# Side-chain changes in a nanobody against an HTH HARE-type domain-containing protein

The target was an HTH HARE-type domain-containing protein from Mycoplasmopsis, possibly a single domain of it.

Target sequence: MKESGGCMKTMLSIALEYISEKSKDGKNIKFNDIFKEIKANLNDKWVAEAENKNLDFKDLETNKKGELYRLLTVDSRFVHKGNNEWTIRNGFEINK

Starting nanobody, numbered sequentially along the chain: EVQLVESGGGLVQAGGSLRLSCVASGIGANVDFAAWYRQPPGNERDWVATIVLDDPFYADSVKGRFTVSRDNAKNTLYLQMNSLEPEDTATYYCWDILNEIWGQGTLVTVSS

Here is the predicted structure of the unmutated complex.
């Protein structure tokens, strides 16, 4: 298994950066816009994955949307605002 | 064009159960990424539940009482509502997350 330490772009890291930037003015961010940004960064990897696993790309992409939704739901830094809009949690708890 | 039609609403006593259906139709219709919302009388539309493929997600107010599911063969999204409370009274809408399309709604009234 190969790691690209300081240059790794994951679905989570892209979502954190994008939502943090786009929500600075109190805006909530639509799920579809978040996914579009992630796809722009990872699409070549997904194409290769679909070929390697002999998967229909449409099915793989659908599963990646599911993965994104789960990540947004389980990571405490994201807040669901309804209408499938998301933002970054304000008032982080400070580790003591 | 994708259309969503809800059904199954009605009058039910508190503590009762009801199952809503939402049928997706049209070219490219599916229920892979779909949600239920509700609009109580005189209030804004509130999120209830979402399904993403096989992964359901729920608002805190309905967790443990409501179950969202889907049947891809029938292009149908379901909402099983148990232990209904008067506060669940609302028009329930299904929503296609990716196409951003709403259904027409089905009224659920829970009497005490």
């Amino acid at each position: 298994m190969k790691e690209s330490g300081g240059c790794m772009k994951t679905m989570l890291s892209i979502a954190l950066e994008y939502i943090s930037e786009k929500s600075k003015d109190g805006k909530n961010i639509k799920f579809n816009d978040i996914f579009k940004e992630i796809k722009a960064n990872l699409n070549d990897k997904w194409v290769a994955e679909a070929e390697n696993k002999n998967l229909d790309f449409k099915d793989l992409e659908t599963n990646k949307k599911g993965e994104l939704y789960r990540l947004l739901t389980v990571d405490s830094r994201f807040v669901h605002k309804g209408n499938n809009e998301w933002t970054i949690r304000n008032g982080f708890e400070i580790n003591k | 064009e994708v259309q969503l039609v809800e059904s199954g609403g009605g009058l039910v006593q508190a503590g009762g159960s009801l199952r809503l259906s939402c049928v997706a139709s049209g070219i490219g219709a599916n229920v892979d990424f779909a949600a239920w919302y509700r609009q109580p009388p005189g209030n804004e539309r509130d999120w209830v539940a979402t399904i993403v493929l096989d992964d359901p997600f729920y608002a805190d107010s309905v967790k443990g009482r409501f179950t969202v599911s889907r049947d891809n063969a029938k292009n149908t999204l379901y909402l099983q509502m148990n232990s209904l409370e008067p506060e669940d009274t609302a028009t329930y809408y299904c929503w296609d997350i990716l196409n951003e399309i709403w259904g027409q709604g089905t009224l659920v009234t829970v009497s005490s």

All structures and binding outcomes here were computed rather than measured.

## Trial 1: T50M + V52I

The binder's Thr50 and Val52, both in CDR2, were changed together. Neither had assignable contacts, because the starting design could not be placed reliably on the target. With T50M + V52I, predicted binding moved upward, and this variant became the template, the design on which further changes were made.

Met50 lay against the target's Tyr69, Arg70 and Thr73, and Ile52 against Gly66. The larger nonpolar side chains probably filled space along this helical surface, though their contributions were not separated.

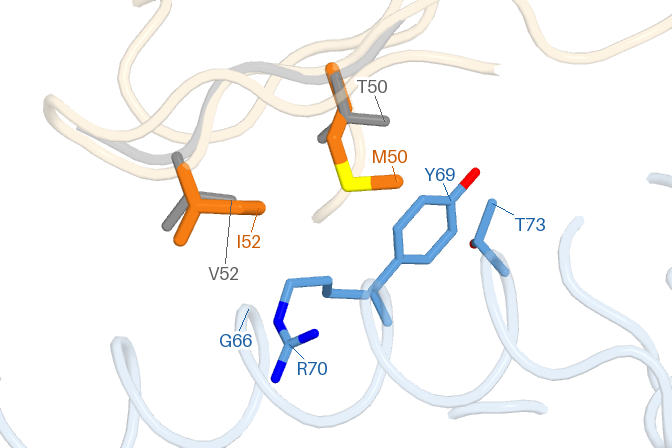
T50M + V52I near the target's Gly66, Tyr69, Arg70 and Thr73, with the old binder laid onto the new pose, old side chains in gray, new ones in orange and target residues in blue. Only one of the repeated predictions is pictured each time, with dashes for its possible hydrogen bonds; the text counts only contacts that most of the models share.

## Trial 2: I97L

Ile97, in the binder's CDR3, rested against the target's Tyr69. The calculation gave reason to expect that I97L made binding much weaker. No dependable pose remained. Leucine matches isoleucine in size but branches farther from the backbone, so shape probably mattered here.

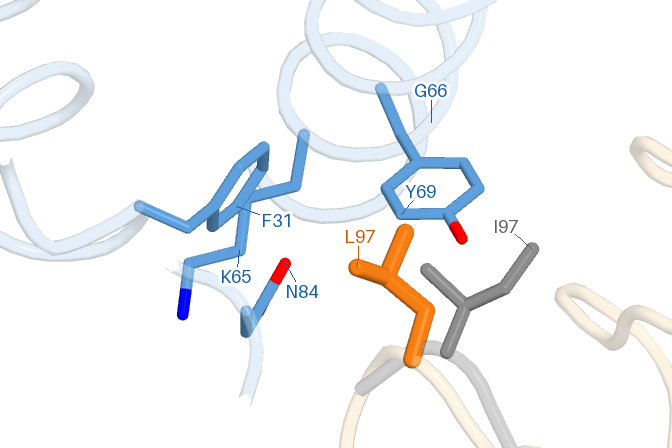
I97L with the target's Phe31, Lys65, Gly66, Tyr69 and Asn84.

## Trial 3: E100F

The binder's Glu100, in CDR3, touched the target's Asn84 and hydrogen-bonded to it. Where E100F was made, predicted affinity dropped sharply, and the binding mode became uncertain. A phenyl ring cannot replace a carboxylate as a hydrogen-bond partner for an amide, which may explain the loss.

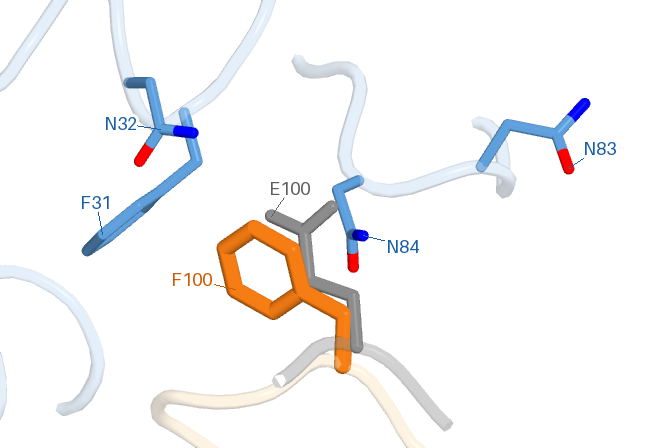
E100F with the target's Phe31, Asn32, Asn83 and Asn84.

## Trial 4: L98Y

Leu98, in the binder's CDR3, lay against the target's Lys65. L98Y left modelled binding far below that of the template, with no reliable placement. Leucine can cover the hydrocarbon part of a lysine side chain, and a longer, rigid ring may have fitted that space poorly.

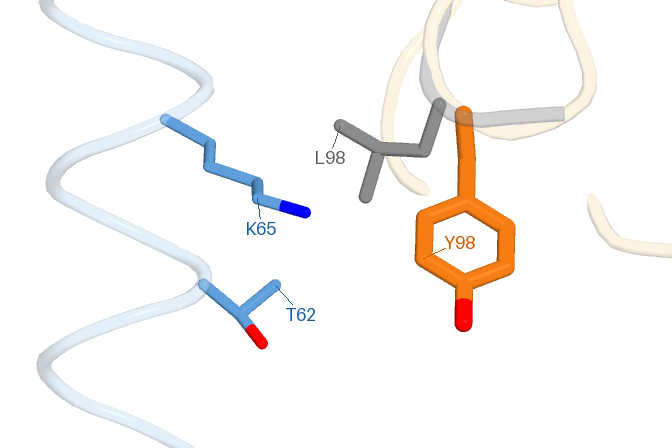
L98Y with the target's Thr62 and Lys65.

## Trial 5: L53S + F57Q + E100Y

In the binder's CDR2, Leu53 grazed the target's Asn63 and Phe57 lay against Arg70, while Glu100 in CDR3 bonded to Asn84. For L53S + F57Q + E100Y, the model expected binding to fall steeply. The complex was no longer well defined. Losing either the ring beside Arg70 or the carboxylate beside Asn84 could have contributed.

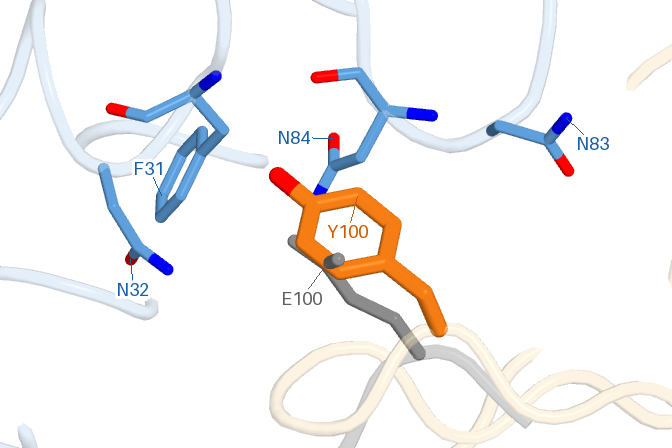
E100Y with the target's Phe31, Asn32, Asn83 and Asn84, the variant laid onto the template's pose.

## Trial 6: I97S

The binder's Ile97, which contacted the target's Tyr69, was changed to serine. This yielded a much looser predicted binder, without a trustworthy pose. Small, polar serine presumably offered too little nonpolar surface to the tyrosine ring.

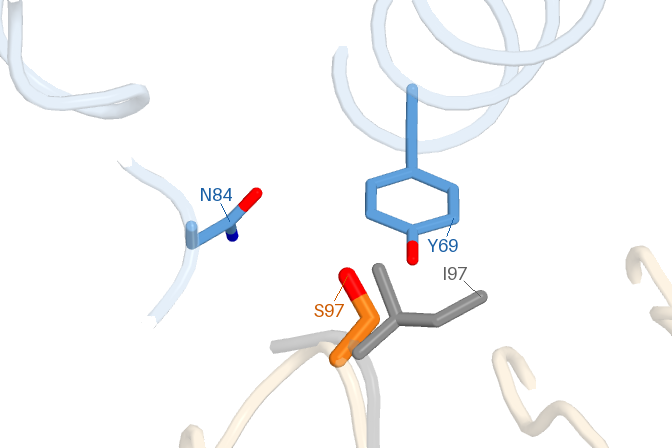
I97S with the target's Tyr69 and Asn84, the variant laid onto the template's pose.

## Trial 7: F57I + I97V + E100P

The binder's Phe57, Ile97 and Glu100 met the target's Arg70, Tyr69 and Asn84, respectively. With F57I + I97V + E100P, computed binding went steeply downward, and no clear pose emerged. The changes removed a ring, shortened a nonpolar side chain and replaced a hydrogen-bonding group with backbone-constraining proline. Any of these might have been responsible.

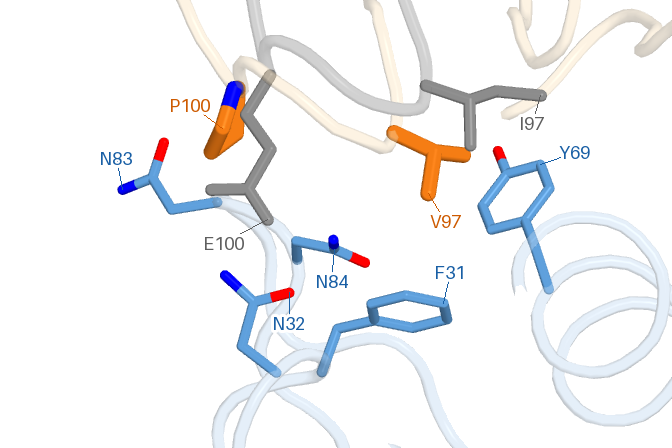
I97V + E100P with the target's Phe31, Asn32, Tyr69, Asn83 and Asn84.

## Trial 8: F33M + M50T + I52V

Phe33, in the binder's CDR1, covered the target's Thr62, Asn63 and Gly66. It was changed to methionine while Met50 and Ile52, which spanned the target's Gly66 to Thr73, reverted to their starting residues. There was reason to expect weaker binding from this combination. Like the starting design, it could not be placed reliably, which was consistent with a need for the larger CDR2 side chains, although F33M confounded the comparison.

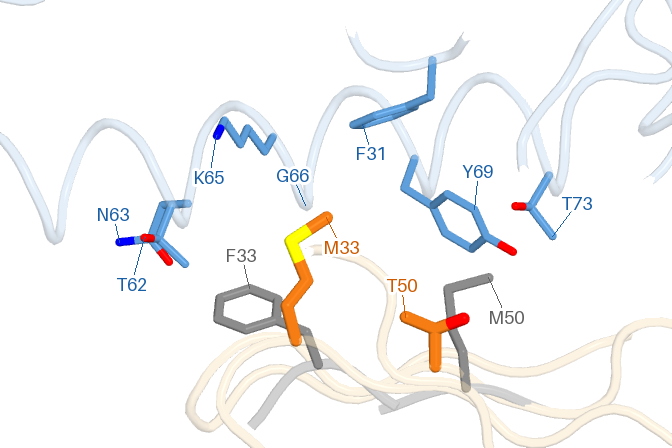
F33M + M50T with the target's Phe31, Thr62, Asn63, Lys65, Gly66, Tyr69 and Thr73.

## Trial 9: F33Y + L53I + L98K

The binder's Phe33 covered the target's Thr62, Asn63 and Gly66, Leu53 brushed Asn63, and Leu98 met Lys65. Where F33Y + L53I + L98K was made, predicted affinity slipped a long way, and the pose became unreliable. A lysine at binder position 98 might have been repelled by the target's Lys65, but that change was not tested alone.

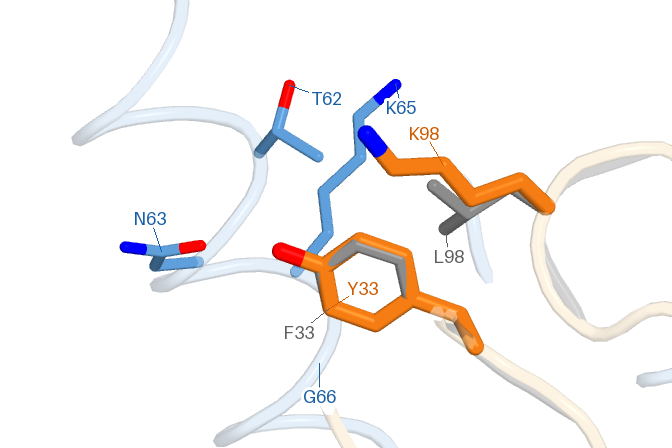
F33Y + L98K with the target's Thr62, Asn63, Lys65 and Gly66, the variant laid onto the template's pose.

## Trial 10: I52Y

The binder's Ile52 sat against the target's Gly66. I52Y brought modelled binding down relative to the template and left the placement uncertain. Glycine exposes the helix backbone to close packing, and tyrosine was probably too bulky for so close an approach.

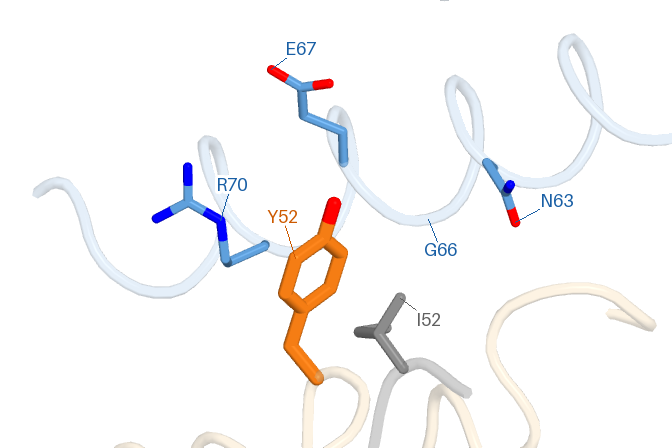
I52Y with the target's Asn63, Gly66, Glu67 and Arg70.

## Trial 11: F57Y

The binder's Phe57 lay against the target's Arg70. For F57Y, the model expected binding to rise, and the variant became the template.

Tyr57 kept the contact with Arg70, a pairing that suits an aromatic ring and a flat, positively charged guanidinium group. Elsewhere, the binder's Trp95 gained contact with the target's Asn83, and the backbone of Ile97 formed a hydrogen bond to Asn84. The added hydroxyl had no evident bonding partner, so the benefit may have come from a small shift in how the nanobody sat.

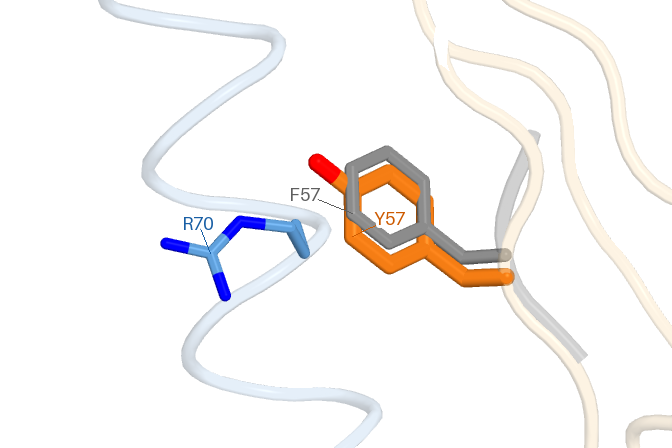
F57Y with the target's Arg70.

## Trial 12: F33V + L53M

The binder's Phe33 covered the target's Thr62, Asn63 and Gly66, while Leu53 only skimmed Asn63. Applied to the template, F33V + L53M yielded a far looser predicted binder with no settled pose. Lost ring packing was a plausible cause, although this pair alone could not establish it.

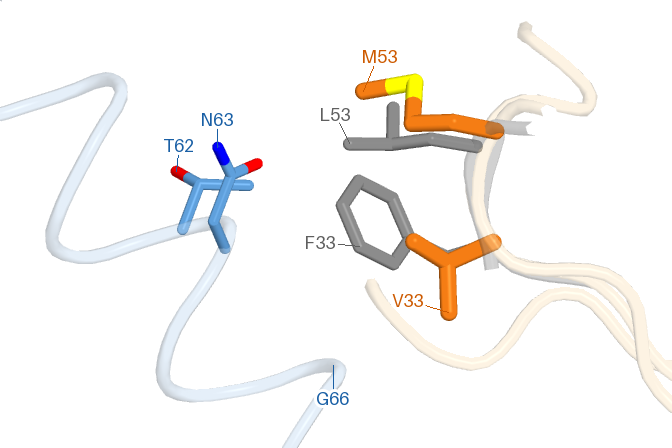
F33V + L53M with the target's Thr62, Asn63 and Gly66, the variant laid onto the template's pose.

## Trial 13: L53M

The binder's Leu53, in marginal contact with the target's Asn63, was changed alone. With L53M, predicted binding showed no clear movement, and the template kept leucine. Met53 also just reached Asn63, while the binder's Phe33 lost its contact with that residue. This peripheral position apparently tolerated either nonpolar chain.

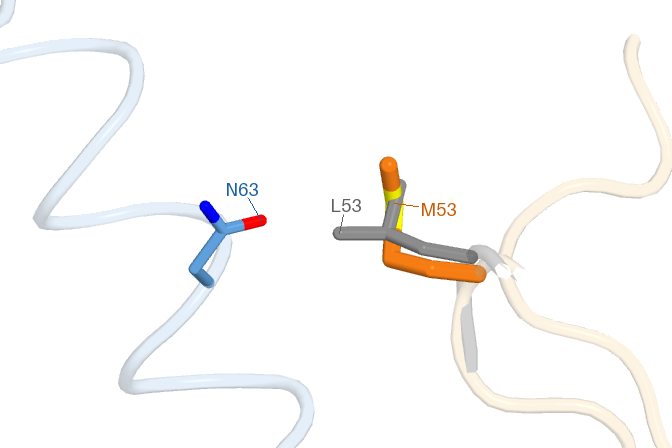
L53M with the target's Asn63.

## Trial 14: L53P + I97T + L98F

The binder's Leu53 grazed the target's Asn63, Ile97 touched Tyr69 and bonded through its backbone to Asn84, and Leu98 met Lys65. The calculation suggested that L53P + I97T + L98F made binding much weaker. No credible pose was found. A polar residue at 97 and a ring at 98 echoed trials 6 and 4, though proline may also have distorted CDR2.

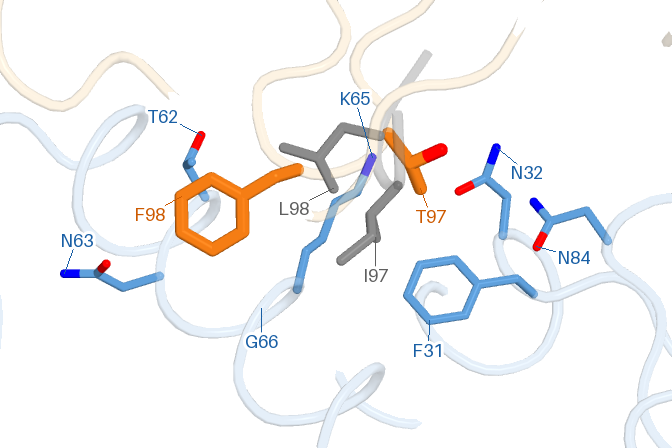
I97T + L98F with the target's Phe31, Asn32, Thr62, Asn63, Lys65, Gly66 and Asn84.

## Trial 15: F33V

The binder's Phe33, lying across the target's Thr62, Asn63 and Gly66, was changed alone. Where F33V was made, computed affinity fell sharply, and the pose was lost. This change was therefore enough to account for trial 12. In this template, valine probably could not replace the packing of the ring.

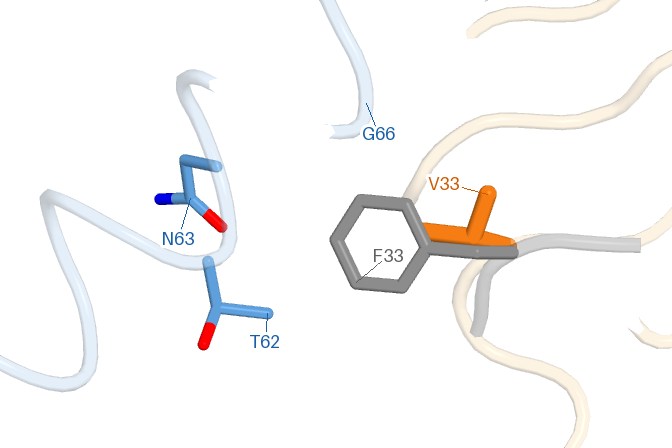
F33V with the target's Thr62, Asn63 and Gly66, the variant laid onto the template's pose.

## Trial 16: F33Y + L53F + E100T

The binder's Phe33 covered the target's Thr62, Asn63 and Gly66, Leu53 brushed Asn63, and Glu100 bonded to Asn84. F33Y + L53F + E100T put predicted binding far below that of the template.

Tyr33 retained the ring's contacts and added a hydrogen bond to the target's Asn63, while Phe53 made no consistent contact. Thr100 still touched Asn84 but no longer bonded to it. That loss may have contributed, but it was not isolated. A new hydrogen bond was evidently no guarantee of a better design.

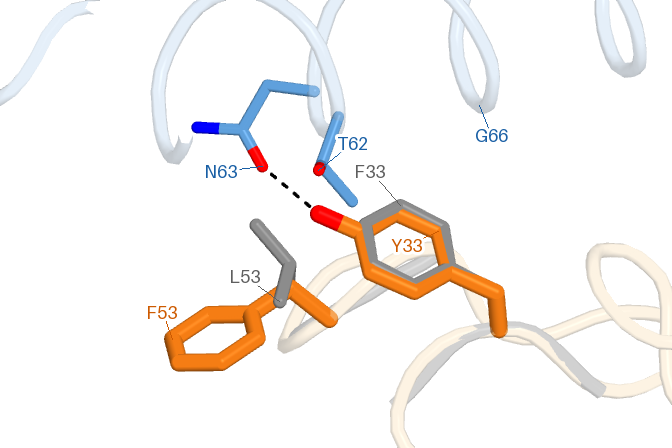
F33Y + L53F with the target's Thr62, Asn63 and Gly66.

## Trial 17: I97L

I97L was repeated in the Tyr57 template, where the binder's Ile97 both touched the target's Tyr69 and bonded through its backbone to Asn84. The model expected binding to fall a long way and gave no dependable pose. The same result in both backgrounds supported a specific need for isoleucine's shape.

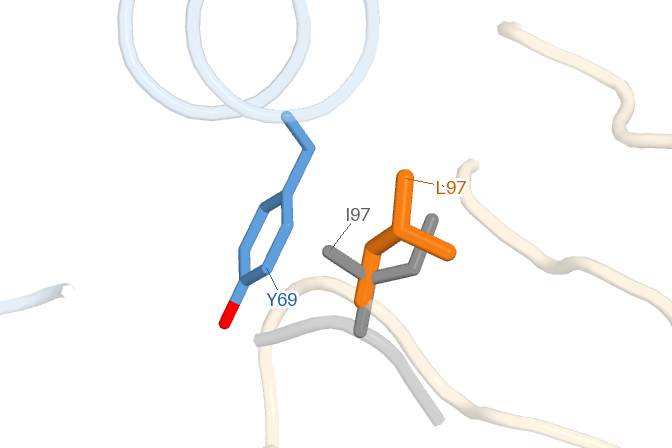
I97L with the target's Tyr69.

## Trial 18: F33V + L53M + N99K

The binder's Phe33 covered the target's Thr62, Asn63 and Gly66, Leu53 skimmed Asn63, and Asn99 in CDR3 had no consistent target contact. F33V + L53M + N99K yielded a much tighter predicted binder, which became the template.

Val33 only brushed the target's Thr62 and Gly66, and Met53 brushed Thr62 and Asn63. The binder's Ile52 gained contact with Arg70. Because this variant differed from that of trial 12 only by N99K, the lysine made the difference in this background. Yet Lys99 had no consistent target contact either, so the contacts did not explain its effect. It may have altered the conformation of CDR3 or the overall electrostatics.

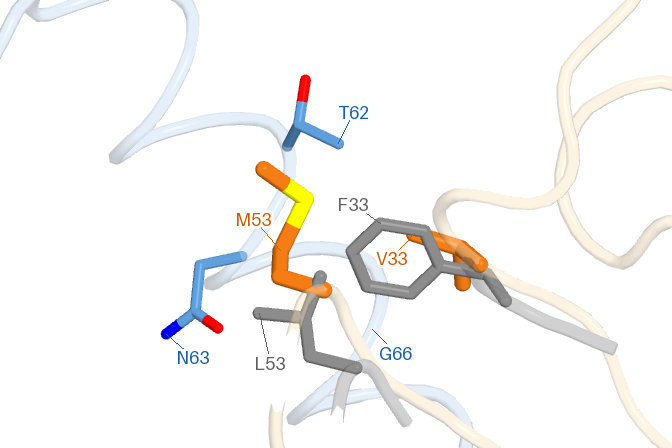
F33V + L53M with the target's Thr62, Asn63 and Gly66.

## Trial 19: V33F

The binder's Val33, in light contact with the target's Thr62 and Gly66, was returned to phenylalanine. With V33F, predicted binding moved steeply downward, and the placement became unreliable. The preference seen in trial 15 had thus reversed. With Met53 and Lys99 present, the binder may have sat in a way that left too little room for the ring.

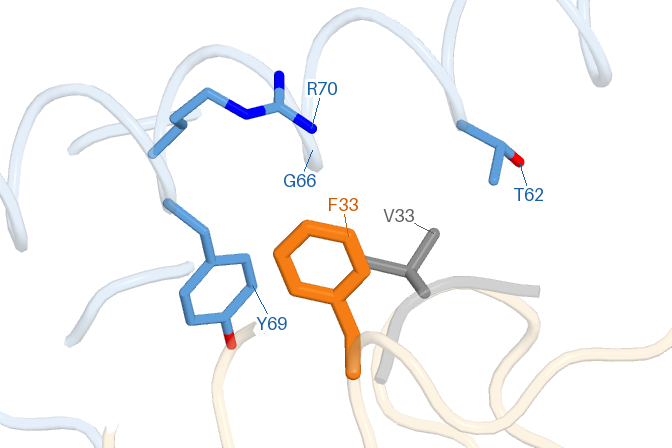
V33F with the target's Thr62, Gly66, Tyr69 and Arg70.

## What the target wants from a binder

The best design came from trial 18 and carried F33V + T50M + V52I + L53M + F57Y + N99K. It was predicted to bind far better than the starting nanobody, with a confidently modelled interface.

Final sequence: EVQLVESGGGLVQAGGSLRLSCVASGIGANVDVAAWYRQPPGNERDWVAMIIMDDPYYADSVKGRFTVSRDNAKNTLYLQMNSLEPEDTATYYCWDILKEIWGQGTLVTVSS

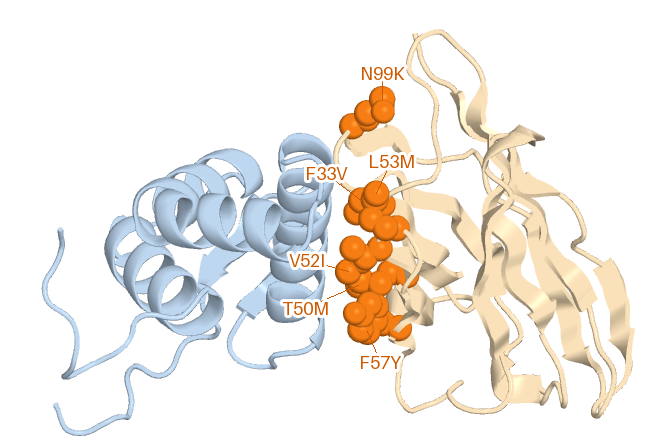
The whole final complex, with the target in pale blue, the binder in pale orange and side chains that differ from the start as orange spheres.

The predictions favored close nonpolar packing along the target's helical surface from Lys65 to Val74. The binder supplied Met50 against Tyr69, Arg70 and Thr73, Ile52 against Gly66 and Arg70, and an aromatic ring at 57, preferably tyrosine, against Arg70. In CDR3, the preferred residues were Ile97 against the target's Tyr69 and Leu98 against Lys65.

Hydrogen bonds complemented this packing. The binder's Glu100 and the backbone of Ile97 engaged the target's loop residue Asn84, while Tyr37 and Trp95 bonded to the target's Tyr69. Trp95 also touched the target's Asn83 and Asn84, and framework residue Trp47 covered Thr73 and Val74. The binder's Tyr37, Trp47 and Trp95 were never varied, so their importance was inferred from contacts alone.

The predictions argued against tyrosine at binder positions 52 and 98, against replacing Ile97 even with leucine, and against giving up Glu100. Position 53 accepted leucine or methionine, while position 33 depended on context: phenylalanine was favored with Asn99, but valine with Met53 and Lys99. The predictions therefore favored keeping Val33, Met53 and Lys99 together.